# Reading a nanobody's interface with a Bifidobacterium regulator

The target is a transcriptional regulator from Bifidobacterium, possibly a single domain of it.

Target sequence: MSNMKRWLHEEGISYSKLASTLHQTASNISNKVNGITQWQQQDLLQLNKIYGLSADFVIGLPNSKENLEVFTR

The binder is a nanobody of 120 residues, starting from this sequence: QVQLQESGGGSVQAGGSLRLSCVASGSTSRINKRDWYRQAPGKQRELVAGIFSTGFIIYGDFVKGRFTISRDNAKNTVYLQMDSLKPEDTAVYYCAASLGPTGNGVEKYWGHGTQVTVSS

Predicted complex (target, then binder):
Amino acid sequence: MSNMKRWLHEEGISYSKLASTLHQTASNISNKVNGITQWQQQDLLQLNKIYGLSADFVIGLPNSKENLEVFTR
Amino acid sequence: QVQLQESGGGSVQAGGSLRLSCVASGSTSRINKRDWYRQAPGKQRELVAGIFSTGFIIYGDFVKGRFTISRDNAKNTVYLQMDSLKPEDTAVYYCAASLGPTGNGVEKYWGHGTQVTVSS
């Protein structure tokens, strides 16, 4: 389950609601949430502006605090 | 690490109004979303309203313009103004706070709830 799929479920936001907010179709959102198509830069900017989500979270990068300690040694 | 305390619940006649407050304390800087939920006996807990740290607001469909969420960041407080109350709004109202999500999911904290009772 992608970070976005889990997050939308936990916050009670439907694909249709997210699609309306981002001015896309529910099909386009479903494809991005399920990893069939990629999130675009404009998506990442809007998700951050509207919901405060980081780009790292949306694209599925690992937990940055734990991974930062490993990478910066 | 976040504590939440609701206030403002009580009994009111149908058509009346109530204003709920929720004060957050503790480690509040990472809060990404503040919510109101409600739960009536025998029913599932449902989202009433939420406000993101960005100021973006969402409402449950049943609200239909009757309730308004707002915040006062200086007081770490969110409010729920409830107008045109109906007996079906009778429930325990909970505030919640979600920290910014991680790959491990949403870390959410809950208040103890405040009873709202609407008499016909």

The site is largely helical. The target's W7, I50, Y51, L53 and F57 offer hydrophobic surface, while its R6, E10 and E11 are charged. Numbering runs sequentially along each chain, without an antibody scheme.

Nothing here is measured: all structures are computed, and every effect on binding is a judgement drawn from a predicted interface. Each mutant is built on the incumbent, the best design so far, and compared with it. Substitutions are always in the binder.

## The binding loops and the target's charged helix

What do N32D, P101T and G105E do together? In CDR1, N32 hydrogen-bonds to the target's Y51 backbone. In CDR3, P101 rests against the target's W7, L53 and F57, and G105 grazes its R6 and E10.

Result: The mutant ranks far worse, with no reliable pose to inspect. Adding acids near an acidic surface may hurt, as may putting polar threonine against hydrophobic side chains.

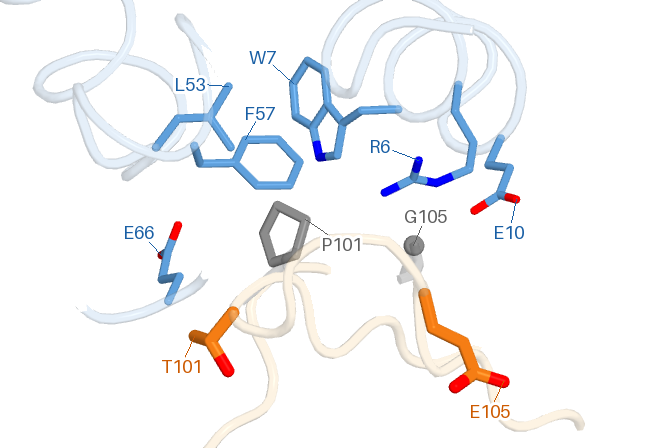
P101T and G105E near the target's R6, W7, E10, L53 and F57, with old side chains gray, new ones orange and target residues blue. These views use one predicted model apiece and draw its polar contacts as dashes; only those that persist from model to model count as bonds in the text.

How do S98T and K108S fare? Both are in CDR3, where S98 brushes the target's E11 and K108 forms a salt bridge with it.

Result: This pair comes out behind in the prediction. The pose shifts, neither new residue holds a steady contact, and the binder's V106 loses its backbone hydrogen bond to the target's E10. Removing the positive charge probably loosens CDR3.

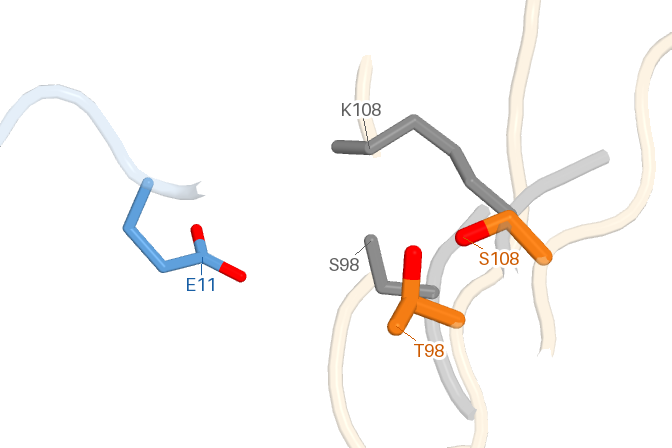
K108S and S98T beside the target's E11.

What follows from F56V with G105V? F56, in CDR2, lies against the target's I50 and Y51, while G105 only skims its R6 and E10.

Result: The modelled interaction gets much weaker. In a shifted pose, V56 has no lasting contact, V105 meets the target's L68, and CDR3 loses its backbone hydrogen bonds to the target's R6 and E10. Valine may be too short at 56 or too bulky at 105.

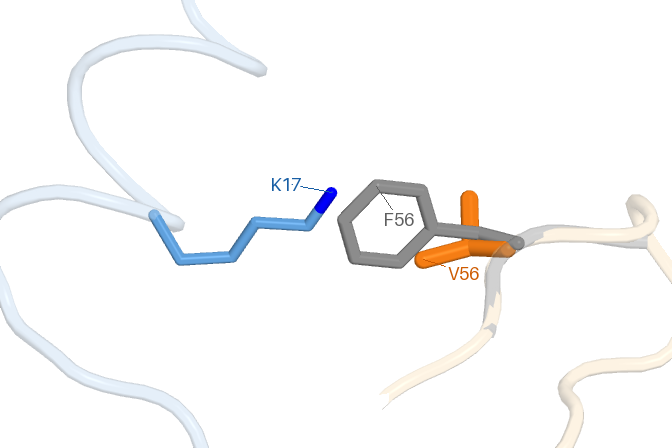
F56V and the target's K17, with the old binder laid onto the new pose.

Can the binder accommodate N32L, F56L and G103S? N32 bonds to the target's Y51 backbone, F56 covers its I50 and Y51, and the G103 backbone hydrogen-bonds to its R6.

Result: The mutant ranks far lower. L56 keeps the same partners, L32 leans on the target's G52, and S103 bonds to its N63. These contacts apparently fail to offset the lost hydrogen bonds to the target's Y51 and R6, and from the binder's V106 to the target's E10.

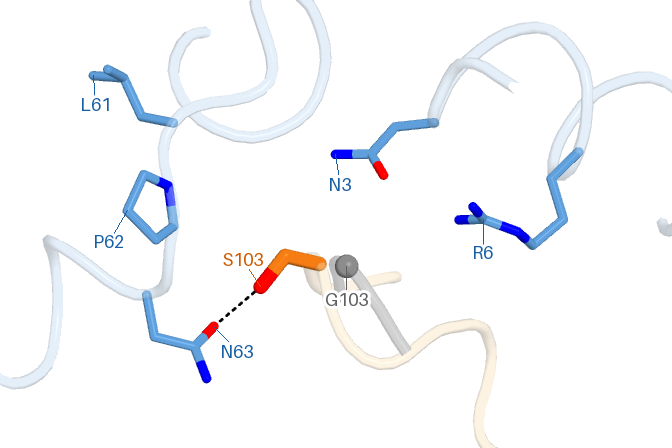
G103S among the target's N3, R6 and N63.

What happens with K33N, G103S and K108N? Both lysines form salt bridges with the target's E11, against which K33 also rests, and the G103 backbone bonds to the target's R6.

Result: The design falls far behind in the prediction, and no dependable pose emerges. Asparagine is shorter than lysine and neutral, so lost charge pairing is a plausible cause, though G103S may contribute.

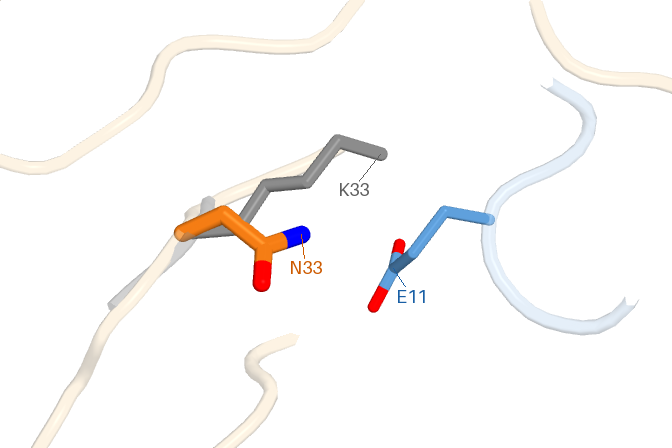
K33N near the target's E11, with the mutant laid onto the incumbent's pose.

## The hydrophobic surface and its rim

Can methionine serve in K33M and F52M? K33 pairs with the target's E11, and the CDR2 ring of F52 sits against the target's W7 and Y51.

Result: This mutant ranks much worse and cannot be placed with confidence. Methionine offers neither a charge nor a flat aromatic face, and either loss could matter.

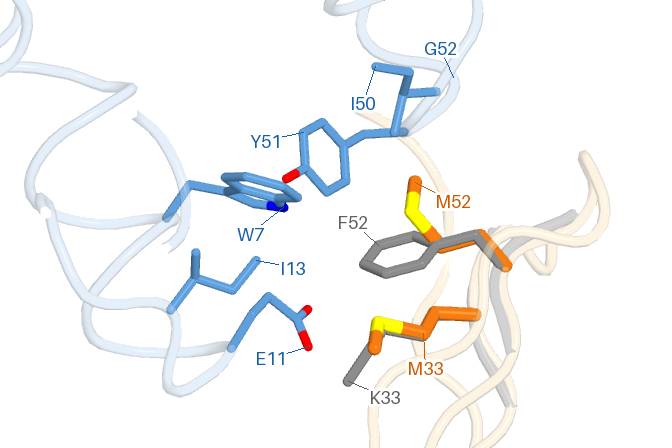
F52M and K33M near the target's W7, E11 and Y51, with the mutant laid onto the incumbent's pose.

What is the effect of F56L and S98A? F56 contacts the target's I50 and Y51, and S98 lightly touches its E11.

Result: The modelled interaction weakens sharply. Both new residues keep their neighbors, yet the binder's G103 loses its bond to the target's R6, and K108 its salt bridge to the target's E11. Small changes in shape may unsettle CDR3, but the local contacts do not explain so large a drop.

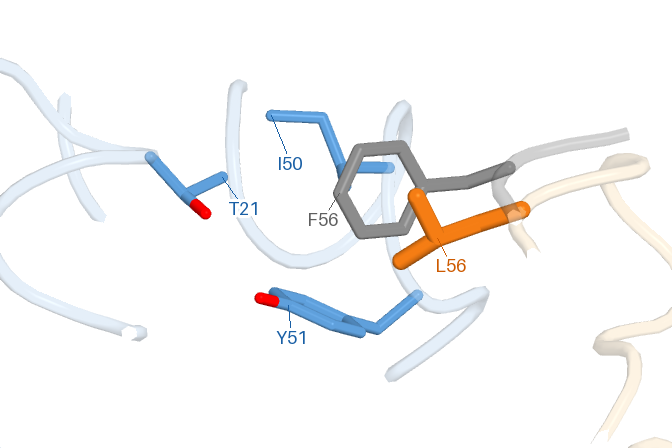
F56L beside the target's T21, I50 and Y51.

How does CDR3 respond to N104S and V106L? N104 has no steady partner, while V106 lies against the target's E10 and hydrogen-bonds to it through the backbone.

Result: The mutant comes out ahead in the prediction and becomes the incumbent. L106 reaches the target's R6, W7, E10 and F57, S104 just brushes its N63, and the binder's S98 gains a hydrogen bond to the target's E11. Leucine's extra reach into the aromatic patch is the likelier cause, although neither substitution is tested alone.

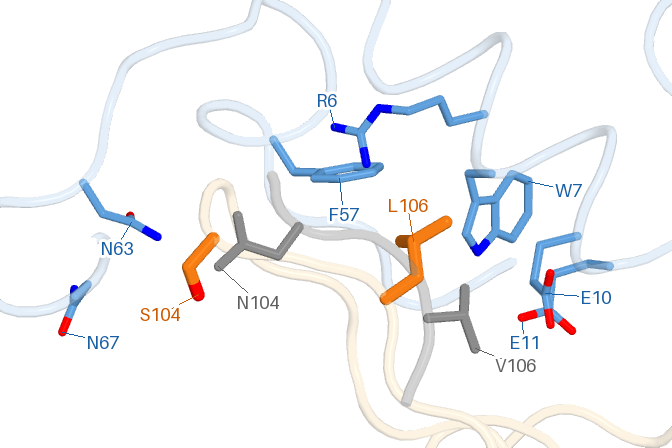
V106L and N104S with the target's R6, W7, E10, F57 and N63.

Where do F56Y, S98N and L106P lead? F56 now touches the target's T21 as well as I50 and Y51, S98 bonds to its E11, and L106 lies across its R6, W7, E10 and F57.

Result: The design ranks far lower. Y56 hydrogen-bonds to the target's T21 and N98 still bonds to its E11, but P106 makes no steady contact and the binder's K108 loses its salt bridge. Proline probably gives up leucine's packing and constrains the loop.

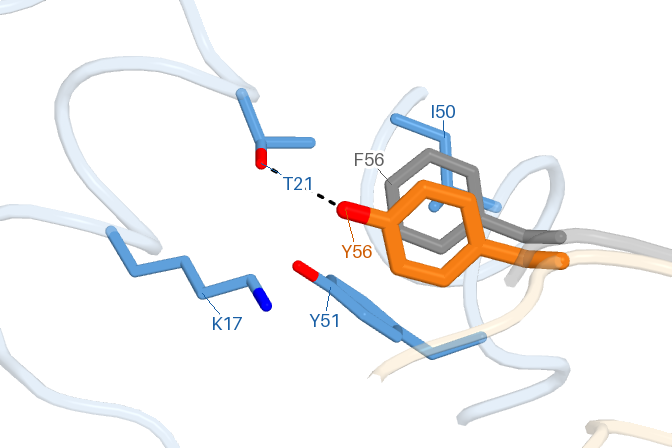
F56Y among the target's K17, T21, I50 and Y51.

Do I58V and G105S make a difference? I58, in CDR2, grazes the target's E11 and I13, and G105 now has no steady partner.

Result: The mutant ranks worse. Neither new residue engages the target. The binder's K108 gains a salt bridge to the target's E10, but K33 loses a bond to the target's E11 backbone, F56 leaves the target's T21, and L106 leaves its E10. The effect seems indirect, perhaps a slight reseating of the loops.

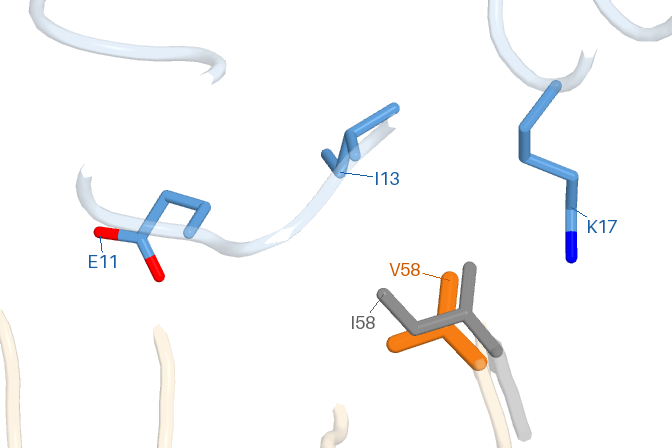
I58V near the target's E11, I13 and K17.

What about T54S and L106F? T54, in CDR2, rests on the target's I50 and hydrogen-bonds to its backbone, while L106 covers the target's R6, W7, E10 and F57.

Result: The modelled interaction is much weaker. S54 keeps the hydrogen bond but loses the packing, and F106 touches the same residues as leucine. Threonine's methyl group may matter, or the rigid ring may fit less well.

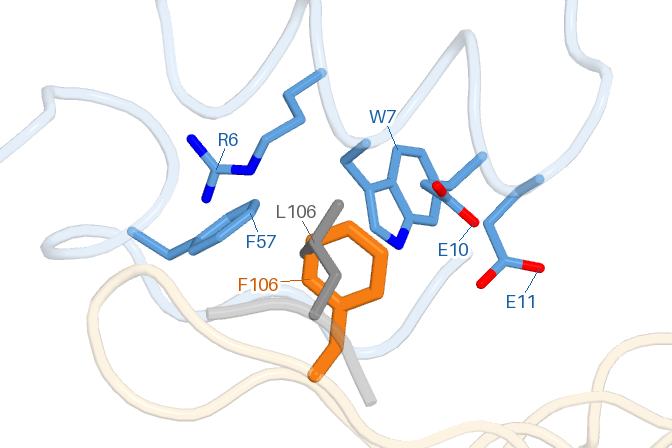
L106F against the target's R6, W7, E10 and F57.

## CDR2 and its neighboring loops

How do S53R, F56H and G100I compare with the incumbent? The binder's S53 and G100 have no steady contacts, and F56 lies against the target's T21, I50 and Y51.

Result: This combination ranks higher and is carried forward. H56 stays on the target's I50 and Y51, I100 skims its G52, and R53 finds no lasting partner. The binder's T54 gains packing on the target's K49, and K108 a salt bridge to its E10, while K33 loses its bond to the target's E11 backbone. A smaller, more polar ring may suit position 56, but the credit cannot be divided.

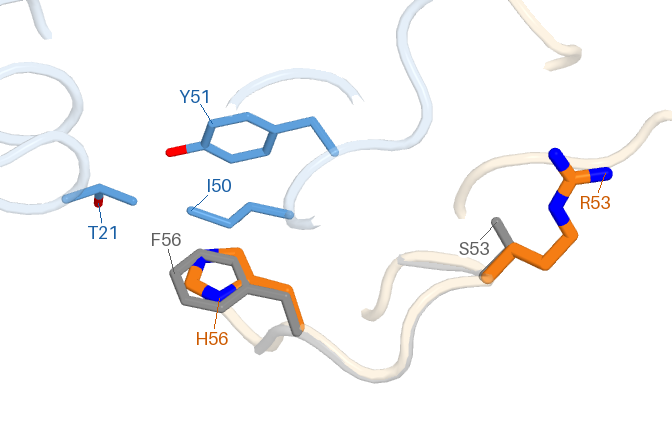
F56H and S53R with the target's T21, I50 and Y51.

What comes of D35S and I58E? D35, in CDR1, puts a negative charge close to the target's E11, and I58 lightly touches the target's E11 and I13.

Result: The modelled interaction gets stronger, making this the incumbent. S35 has no steady contact, and E58 lies along the target's I13 and K17 and hydrogen-bonds to its Y51. The binder's K33 trades packing on the target's E11 for a bond to its backbone. Relieved repulsion and the new polar contact probably both help.

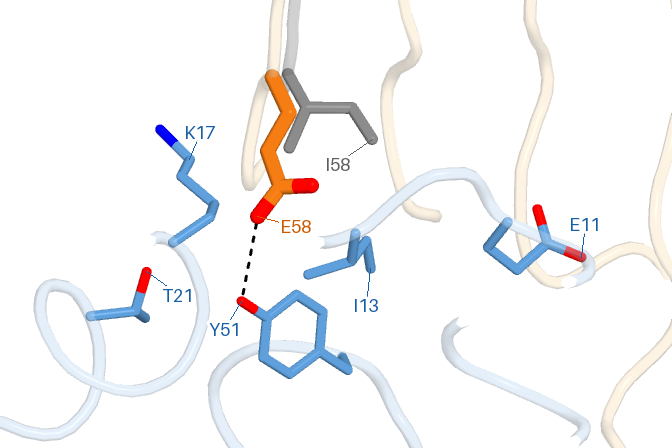
I58E among the target's E11, I13, K17 and Y51.

What do E58I and P101F bring? E58 contacts the target's I13, K17 and Y51, while P101 nestles against its W7, L53 and F57.

Result: The mutant comes out far behind in the prediction. I58 retains only the target's I13, and F101 merely grazes its F57 and N63. The binder's I100 takes up contact with the target's W7 and F57, and K108 loses its salt bridge to the target's E11. Replacing proline seems to rearrange CDR3, on top of the hydrogen bond lost at 58.

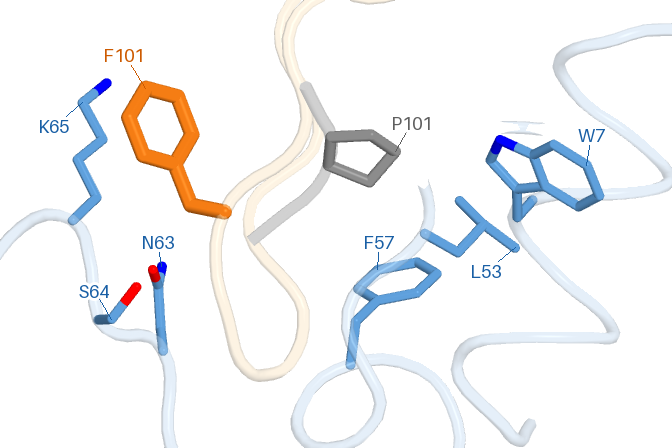
P101F near the target's W7, L53, F57 and N63.

## Around the target's W7 and Y51

How does the interface take F52Y, G105A and L106W? F52 meets the target's W7 and Y51, G105 brushes its R6, and L106 spans its R6, W7, E10 and F57.

Result: The design ranks much worse. Y52, W106 and the unchanged P101 all lose the target's W7, A105 has no steady contact, and the binder's E58 leaves the target's K17. The larger side chains may disrupt the close fit around that tryptophan.

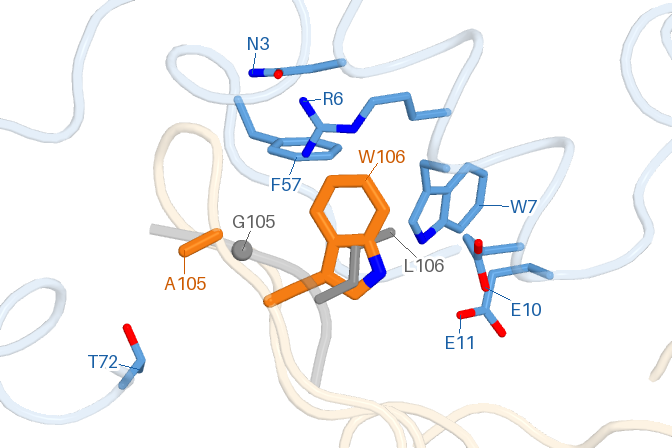
L106W and G105A with the target's R6, W7, E10 and F57.

What changes with N32S and H56I? N32 bonds to the target's Y51 backbone, and H56 rests on its I50 and Y51.

Result: The modelled interaction becomes far weaker. S32 makes no steady contact, I56 keeps only the target's I50, and the binder's E58 loses its bond to the target's Y51. Serine is probably too short and isoleucine the wrong shape to hold that tyrosine.

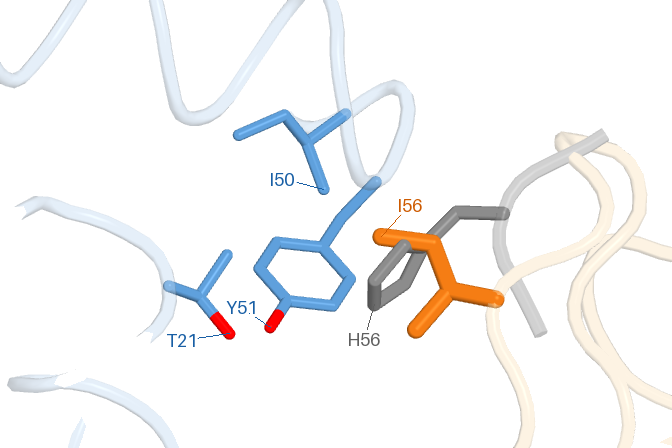
H56I beside the target's T21, I50 and Y51.

How do N32W, F52L and P101V fare? N32 bonds to the target's Y51 backbone, F52 touches its W7 and Y51, and P101 its W7, L53 and F57.

Result: The mutant ranks far lower and yields no trustworthy pose. All the new residues are hydrophobic, which suggests that oily character alone cannot replace the original shapes and hydrogen bond.

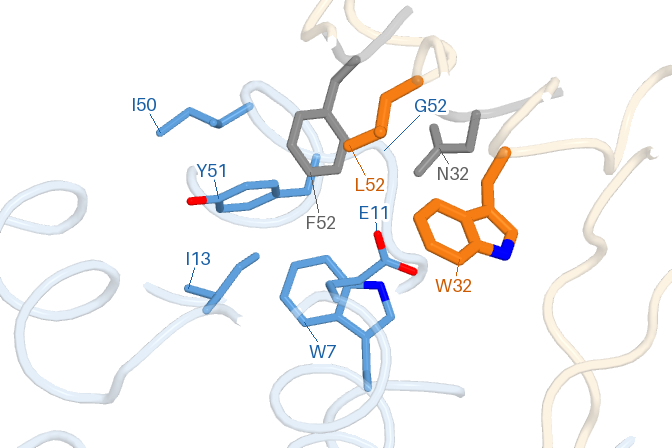
F52L and N32W near the target's W7, I50 and Y51, with the mutant laid onto the incumbent's pose.

## What this target wants from a binder

The best design overall carries D35S, S53R, F56H, I58E, G100I, N104S and V106L. It ranks far better than the start, and its predicted interface is confident.

Final sequence: QVQLQESGGGSVQAGGSLRLSCVASGSTSRINKRSWYRQAPGKQRELVAGIFRTGHIEYGDFVKGRFTISRDNAKNTVYLQMDSLKPEDTAVYYCAASLIPTGSGLEKYWGHGTQVTVSS

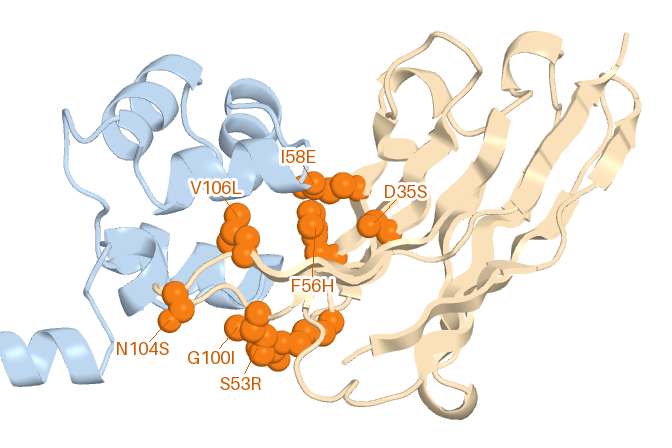
The whole final complex, with the target pale blue, the binder pale orange and side chains that differ from the start as orange spheres.

Since substitutions always come in groups, preferences at single positions are inferences. Around the target's W7, the predictions favor a close hydrophobic fit from the binder's F52, P101 and L106, with leucine reaching further than valine without the bulk of a ring.

Along the target's I50 and Y51, they favor a compact ring at binder position 56 and well-placed polar groups: N32 and T54 for the target's backbone, and E58 for its Y51. Facing the target's E10 and E11, they favor lysines at binder positions 33 and 108, a small hydrogen-bonding serine at 98, and a neutral residue at 35.

The predictions argue against removing those lysines, placing acid beside the target's E11, putting aliphatic residues at 56 or aromatic ones at 106, and replacing N32, F52 or P101. Glycines 103 and 105 also seem best kept, since every mutant that gives either a side chain ranks lower.